Designing a minibinder against a Lactobacillaceae integrase catalytic domain-containing protein

Target sequence, possibly one domain of the protein: MGDFELDTVVGPRGHSKAVLLTLIDRKSRFLWAYRLKDRTTATVNEALTKFLTTFNGPVHSFTVDRGTEFSGLVSLESQYGIKTYYCHAYTPAERGSNERFNRNLRYFYPKGTRFEHISAQDLTTTLLQINQRPLKILDWQTPYQVMLTNLSKNSD

Starting binder, 78 residues: MEIVRELFKIFVRLVRRYFKSKSPKHAEEIKKKLEEAFKLFMELMKMDDDEDDRKEKRKLVREILKVFRELEELLRRR

Predicted starting complex, target first:
């Protein structure tokens, strides 16, 4: 636990700047998300700083694609001791597929969703539904269950 | 947001106590209370520091602390 994949989920092109920043723990598949006003480097770094200062589990690495919104991660690497890995695209065949995860999020937020008006409460409710869904890759455990187990095993 | 981090530390300690407890008497109630505390915590982590929601933040912190006290009681009676 502690190796996160980062991504952004965009709204309708030309009509909305607000996005979701998503963090997925690779081991538990637990999904964290923030609604951001835009996809700028500064806004992304602010949200990641909030995550790093409020989450009390291990954080070892961030894996990102080469989006410009992630170009400022170097400052977080030095400040928090987090390794950053850049990839060109996720690969559906790698250790099963992340395609199912993207479908789960887009089930609740279809393409064209405008994120400006989604409340923190609505987002939290959606994340809990996603995180309580049993996944085949977790032997039909939920991401929440696996995350709790991992937190119980990690000291300090 | 140091209060949020400190609350998370307490949550992790309660999770560890739950897993160390062998067949706790109130296991299902403890699981539900852990889920409740975590839901409130996720909402608190998303709140901005500079909004007029300082009252709502204090309300969430009070609710989380209440759930923590209930969890401690359930784990003690085990």
């Amino acid at each position: 636990m502690g190796d996160f994949e980062l991504d952004t989920v965009v709204g309708p092109r030309g009509h909305s700047k607000a996005v979701l920043l998503t963090l997925i723990d690779r081991k538990s598949r637990f999904l964290w998300a923030y609604r951001l006003k835009d996809r700028t480097t500064a806004t992304v770094n602010e949200a990641l700083t909030k995550f790093l200062t409020t989450f009390n589990g291990p954080v070892h690495s961030f894996t990102v694609d080469r989006g410009t919104e992630f170009s400022g991660l170097v400052s977080l690497e030095s400040q928090y001791g987090i390794k950053t890995y850049y990839c060109h695209a996720y690969t559906p065949a790698e250790r099963g597929s992340n395609e199912r995860f993207n479908r789960n999020l887009r089930y609740f937020y279809p393409k064209g969703t405008r994120f400006e008006h989604i409340s923190a409460q609505d987002l939290t409710t959606t994340l809990l539904q996603i995180n309580q869904r049993p996944l085949k890759i977790l032997d039909w455990q939920t991401p929440y269950q696996v995350m709790l187990t991992n937190l119980s095993k990690n000291s300090d | 947001m140091e209060i949020v981090r400190e609350l998370f530390k307490i949550f992790v300690r309660l999770v560890r106590r739950y897993f160390k407890s062998k067949s706790p008497k109130h296991a299902e109630e403890i699981k539900k209370k852990l889920e409740e505390a975590f839901k409130l915590f996720m909402e608190l982590m998303k709140m901005d520091d500079d909004e007029d929601d300082r009252k709502e933040k204090r309300k969430l912190v009070r609710e989380i602390l209440k759930v923590f006290r209930e969890l401690e009681e359930l784990l003690r009676r085990r």

The site combines hydrophobic target side chains from a strand (Phe30, Trp32) and nearby helices (Leu127, Leu128, Tyr144, Leu148), with polar groups around Asn56 and Ser152. The binder lays two helices across it. The structures and binding effects described here all come from computation, not experiment. Each mutant makes its swaps in the best design so far; swapped residues belong to the binder, and their partners to the target.

1. What do Phe41Tyr and Met47Leu do, where the old side chains only graze target Thr54 and Lys50, respectively? The mutant ranks better, and both swaps stay. Tyr41, on the second helix, hydrogen-bonds to target Asn56 and the backbone of Thr54 and Phe55, while Leu47 remains peripheral in its loop. The added hydroxyl probably anchors the ring to this polar edge, though neither swap is tested alone.

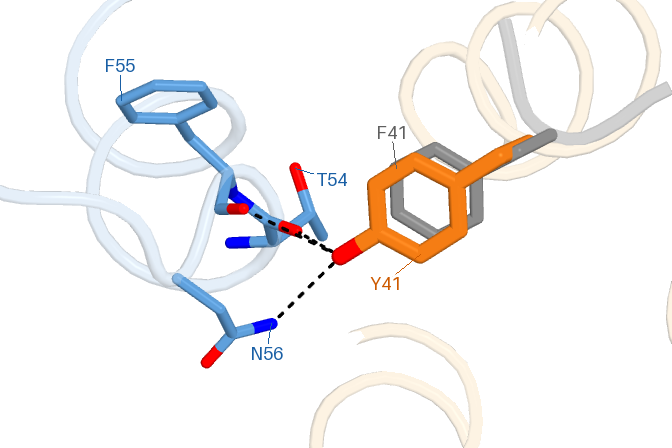
Phe41Tyr, old side chain gray and new orange, with target Thr54, Phe55 and Asn56 in blue. These views use one predicted model apiece and draw its polar contacts as dashes; a bond that most other predictions lack is treated as absent in the text.

2. What follows from Leu34Ile and Glu35Phe, where both second-helix residues contact target Tyr144 and the glutamate hydrogen-bonds to Gln132? Predicted binding is stronger, and both are kept. Ile34 meets target Leu148, and Phe35 lies against Leu128, Gln132 and Tyr144. This largely nonpolar patch plausibly suits a ring better than a charge.

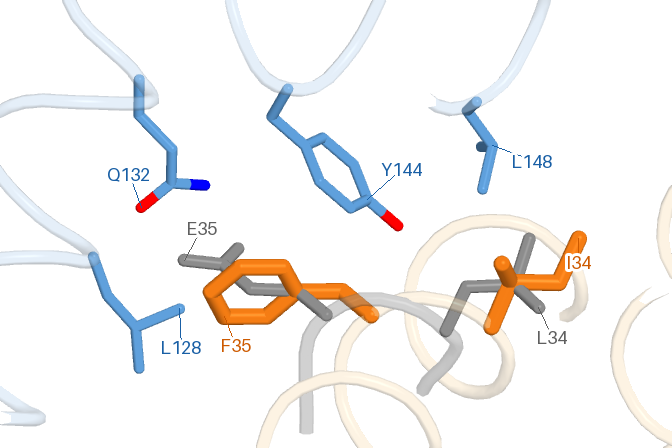
Glu35Phe and Leu34Ile with target Leu128, Gln132, Tyr144 and Leu148.

3. How about Arg5Lys, beside target Asn56, with Phe38Val, replacing a ring that touches Phe30, Leu128, Tyr144 and Met147? The pair is predicted to boost binding and is carried forward. Lys5 still meets target Asn56, while Val38 retains only Tyr144. The contacts do not explain the gain.

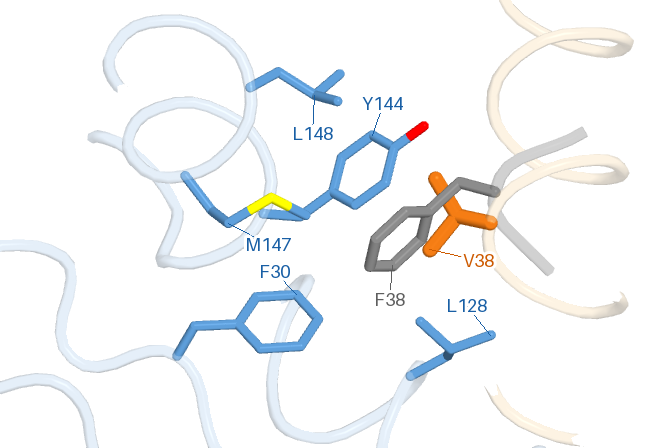
Phe38Val with target Phe30, Leu128, Tyr144 and Met147.

4. Do Glu2Lys and Val12Leu matter, on the first helix, where Glu2 has no lasting partner and Val12 brushes target Leu151 and Asn154? The ranking hardly moves, and neither is kept. Leu12 settles against target Leu151 as binder Phe8 loses it, so one contact may simply replace another.

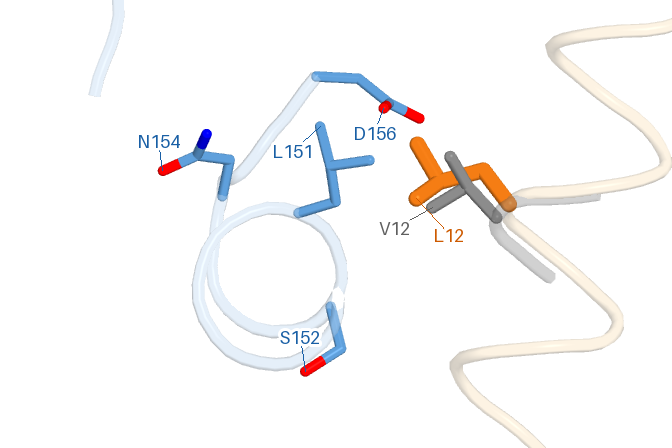
Val12Leu with target Leu151 and Asn154.

5. What if Arg13Lys, away from the interface, accompanies Lys46Gly, where the lysine lies along target Tyr34, Ala120 and Leu123 and hydrogen-bonds to Thr124? This is expected to be a weaker binder and is dropped. Gly46 only skims target Lys50 and Ala120, and binder Tyr41 loses its bonds to Phe55 and Asn56. Glycine removes the long side chain and may also loosen the helix end.

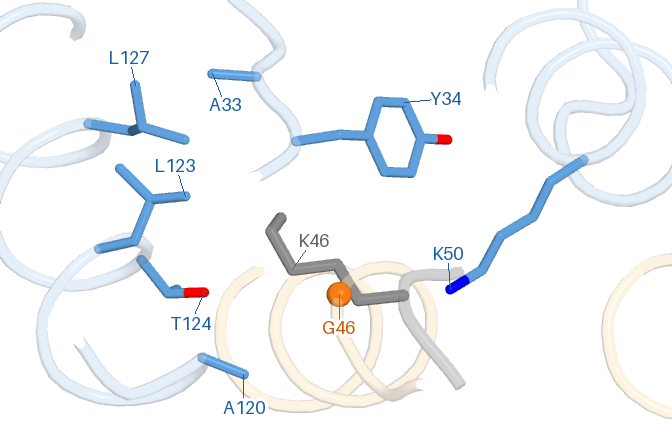
Lys46Gly with target Tyr34, Ala120, Leu123 and Thr124.

6. How do Arg16Lys and Tyr18Phe fare, when Arg16 hydrogen-bonds to the target backbone at Ser152 and Asn154 and Tyr18 has no regular partner? Predicted binding is about the same, so neither is adopted. Lys16 still touches target Ser152 and bonds to Asn154, suggesting that another long, positive side chain can serve here.

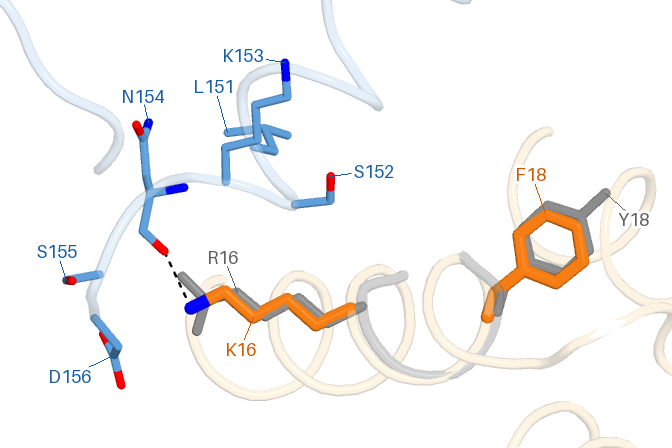
Arg16Lys and Tyr18Phe with target Ser152, Asn154 and Ser155.

7. And Arg16His, at that same backbone contact, with Met45Asn, where methionine nestles among target Trp32, Phe51, Thr54 and Phe55? The mutant ranks far worse and is discarded. It cannot be placed reliably, so its contacts are unknown. Histidine may fall short of the backbone, and polar asparagine may suit the aromatic cluster poorly.

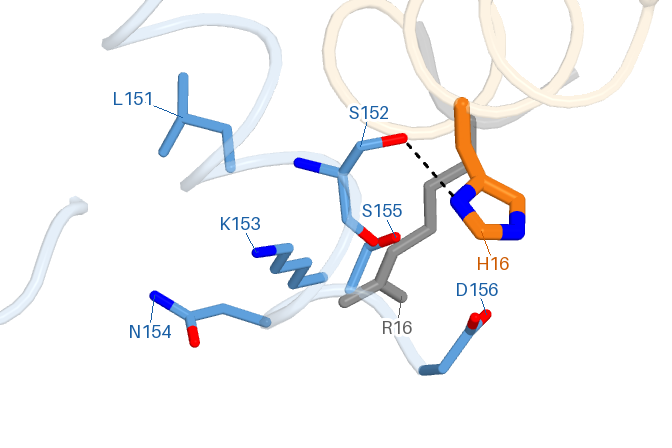
Arg16His with target Ser152, Asn154 and Ser155.

8. What happens when Arg13Lys, off the interface, joins Arg16Lys, at the contact with target Ser152 and Asn154? The ranking is essentially unchanged, and the best design so far stands. Lys16 keeps the bond to target Asn154 and forms a salt bridge with Asp156, again appearing an adequate substitute.

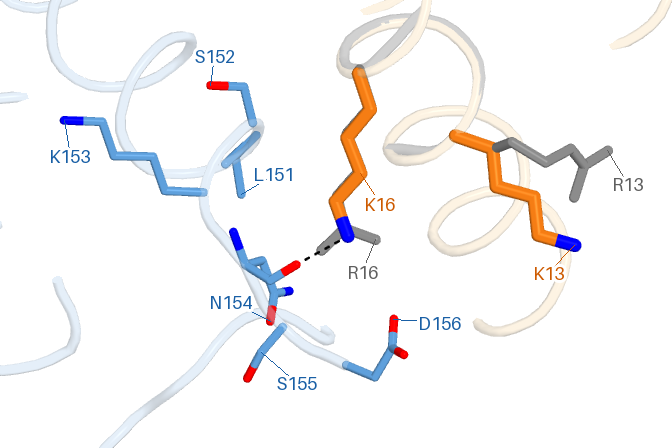
Arg16Lys and Arg13Lys with target Ser152, Asn154 and Asp156.

9. What comes of Phe8Tyr and Tyr41Ile, where Phe8 rests against target Asn56, Gly57 and Leu151 and Tyr41 bonds to the Thr54–Asn56 stretch? Predicted binding is weaker, and both are dropped. Tyr8 keeps target Asn56 and Leu151, but Ile41 has no lasting partner. Losing the tyrosine's reach and hydroxyl at position 41 is a likely cause.

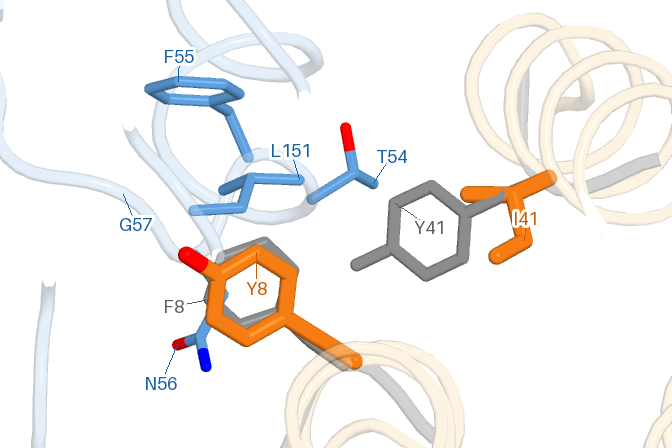
Phe8Tyr and Tyr41Ile with target Thr54, Phe55, Asn56 and Leu151.

10. How does the binder take Lys5Tyr and Ile34Trp, at its contacts with target Asn56 and Leu148, respectively? By the model it is far less likely to bind, and neither swap stays. No dependable arrangement emerges. Tryptophan may crowd the target helix, though the tyrosine could also contribute.

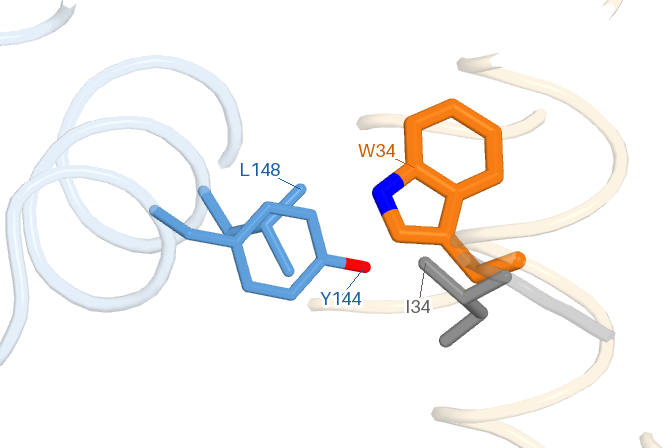
Ile34Trp, overlaid on the earlier design's pose, with target Tyr144 and Leu148.

11. What about Val4Thr and Val38Asp, whose valines touch target Thr54 and Tyr144, respectively? The pair is predicted to diminish binding greatly and is rejected. The complex is too uncertain to read, but burying aspartate's charge in a hydrophobic patch would probably be costly.

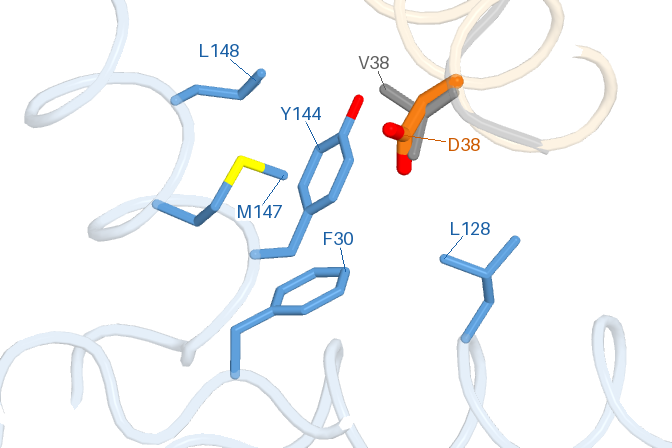
Val38Asp, overlaid on the earlier design's pose, with target Phe30, Leu128 and Tyr144.

12. Where do Phe8Met and Leu47Lys lead, given that the ring meets target Asn56, Gly57 and Leu151 and the leucine grazes Lys50? The mutant ranks far worse and is set aside. Met8 loses target Gly57, Lys47 stays peripheral, and binder Tyr41 loses its bonds to Phe55 and Asn56. The ring may help seat this region, and Lys47 may repel target Lys50.

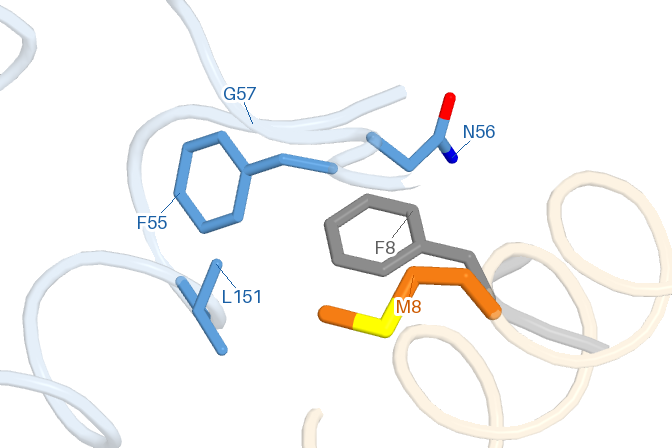
Phe8Met with target Asn56, Gly57 and Leu151.

13. What do Phe35Lys and Met42Phe bring, where Phe35 covers target Leu128, Gln132 and Tyr144 and Met42 meets Phe30, Thr124, Leu127 and Leu128? A much weaker binder is expected, so neither is kept. Lys35 hydrogen-bonds to target Gln132 but loses Leu128, while Phe42 trades Leu127 for Trp32. A charge on the nonpolar patch, or a rigid ring replacing flexible methionine, could be responsible.

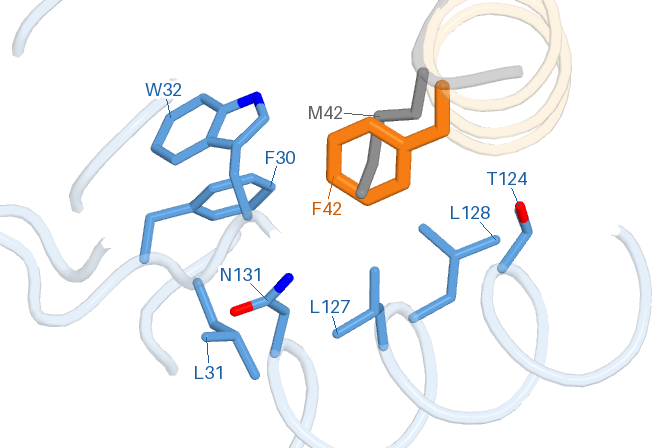
Met42Phe with target Phe30, Trp32, Thr124, Leu127 and Leu128.

14. What of Lys5Thr, next to target Asn56, with Phe19Ala, where the ring spans Leu148, Thr149 and Ser152? Predicted binding is far weaker, with no trustworthy placement, and both are dropped. Alanine probably leaves that target helix uncovered, and threonine may destabilize the binder's first helix.

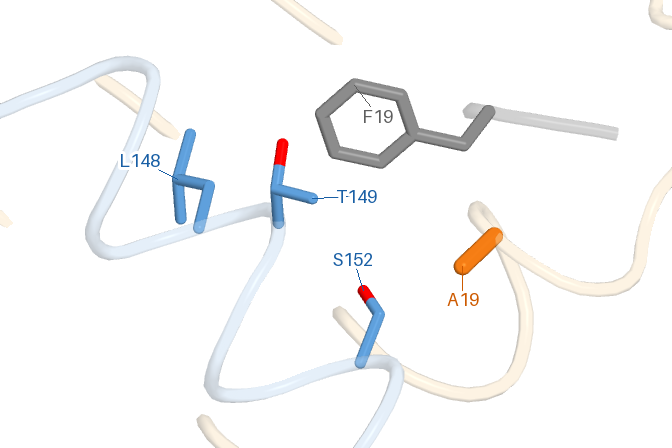
Phe19Ala with target Leu148, Thr149 and Ser152.

15. How do Phe8Asn and Val38Glu turn out, replacing the ring by target Asn56, Gly57 and Leu151 and the valine on Tyr144? The model finds this mutant much less likely to bind, and it is discarded. Its contacts cannot be assigned, but both swaps put polar groups where nonpolar packing seems preferred.

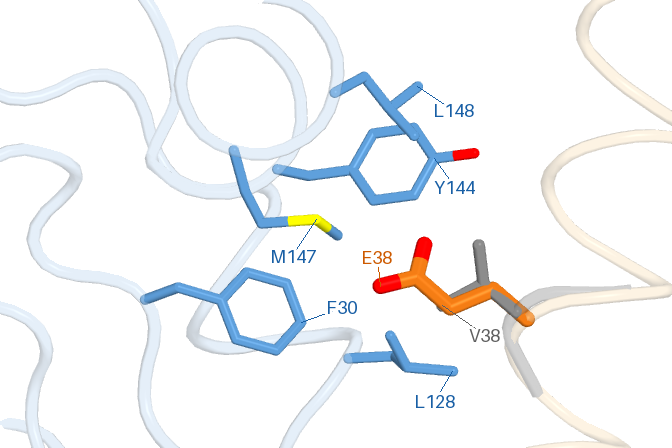
Val38Glu, overlaid on the earlier design's pose, with target Phe30, Leu128 and Tyr144.

16. What is the effect of Lys5Arg, beside target Asn56, and Asp48Glu, at a loop salt bridge to Lys50? The mutant ranks about level and is not adopted. Arg5 keeps target Asn56, while Glu48 only brushes Lys50. The salt bridge may therefore contribute little.

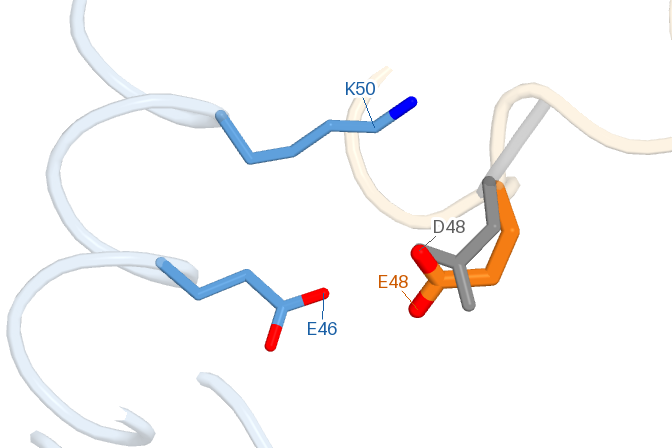
Asp48Glu with target Glu46 and Lys50.

17. What happens with Val38Gln and Glu43Ala, at contacts with target Tyr144 and Thr124, respectively? Predicted binding falls sharply, and neither swap stays. No reliable complex is found. Glutamine is uncharged, so polarity itself may be unwelcome at position 38, though losing the glutamate could also matter.

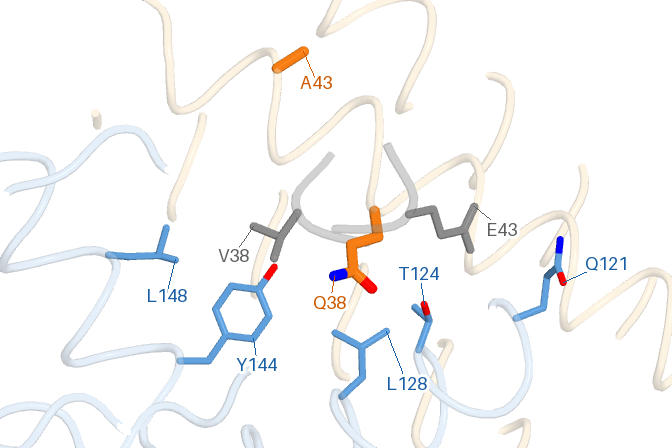
Val38Gln and Glu43Ala with target Thr124, Leu128 and Tyr144.

The best design overall is mutant 3, carrying Arg5Lys, Leu34Ile, Glu35Phe, Phe38Val, Phe41Tyr and Met47Leu. It ranks far better than the start, and its interface is predicted with confidence.

Final binder: MEIVKELFKIFVRLVRRYFKSKSPKHAEEIKKKIFEAVKLYMELMKLDDDEDDRKEKRKLVREILKVFRELEELLRRR

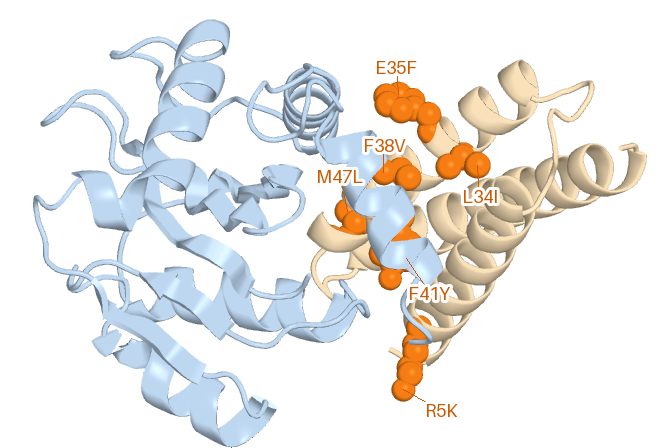
The final complex, target pale blue and binder pale orange, with side chains changed from the start as orange spheres.

The predictions favor a hydrophobic center with hydrogen bonds at its edges, although paired swaps leave each residue's share uncertain. On the binder's second helix, that means Ile34, Phe35 and a compact Val38 facing target Leu128, Tyr144 and Leu148, with flexible Met42 and Met45 against Phe30 and Trp32. On the first helix, it means the rings of Phe8 and Phe19. At the edges, they favor binder Tyr41 bonding to the target's Thr54–Asn56 stretch, a long Lys46, and arginine or lysine at positions 5 and 16. They count against designs with polar or charged side chains at binder positions 35, 38 or 45, extra bulk at 34 or 42, or shortened side chains at 19, 41 or 46.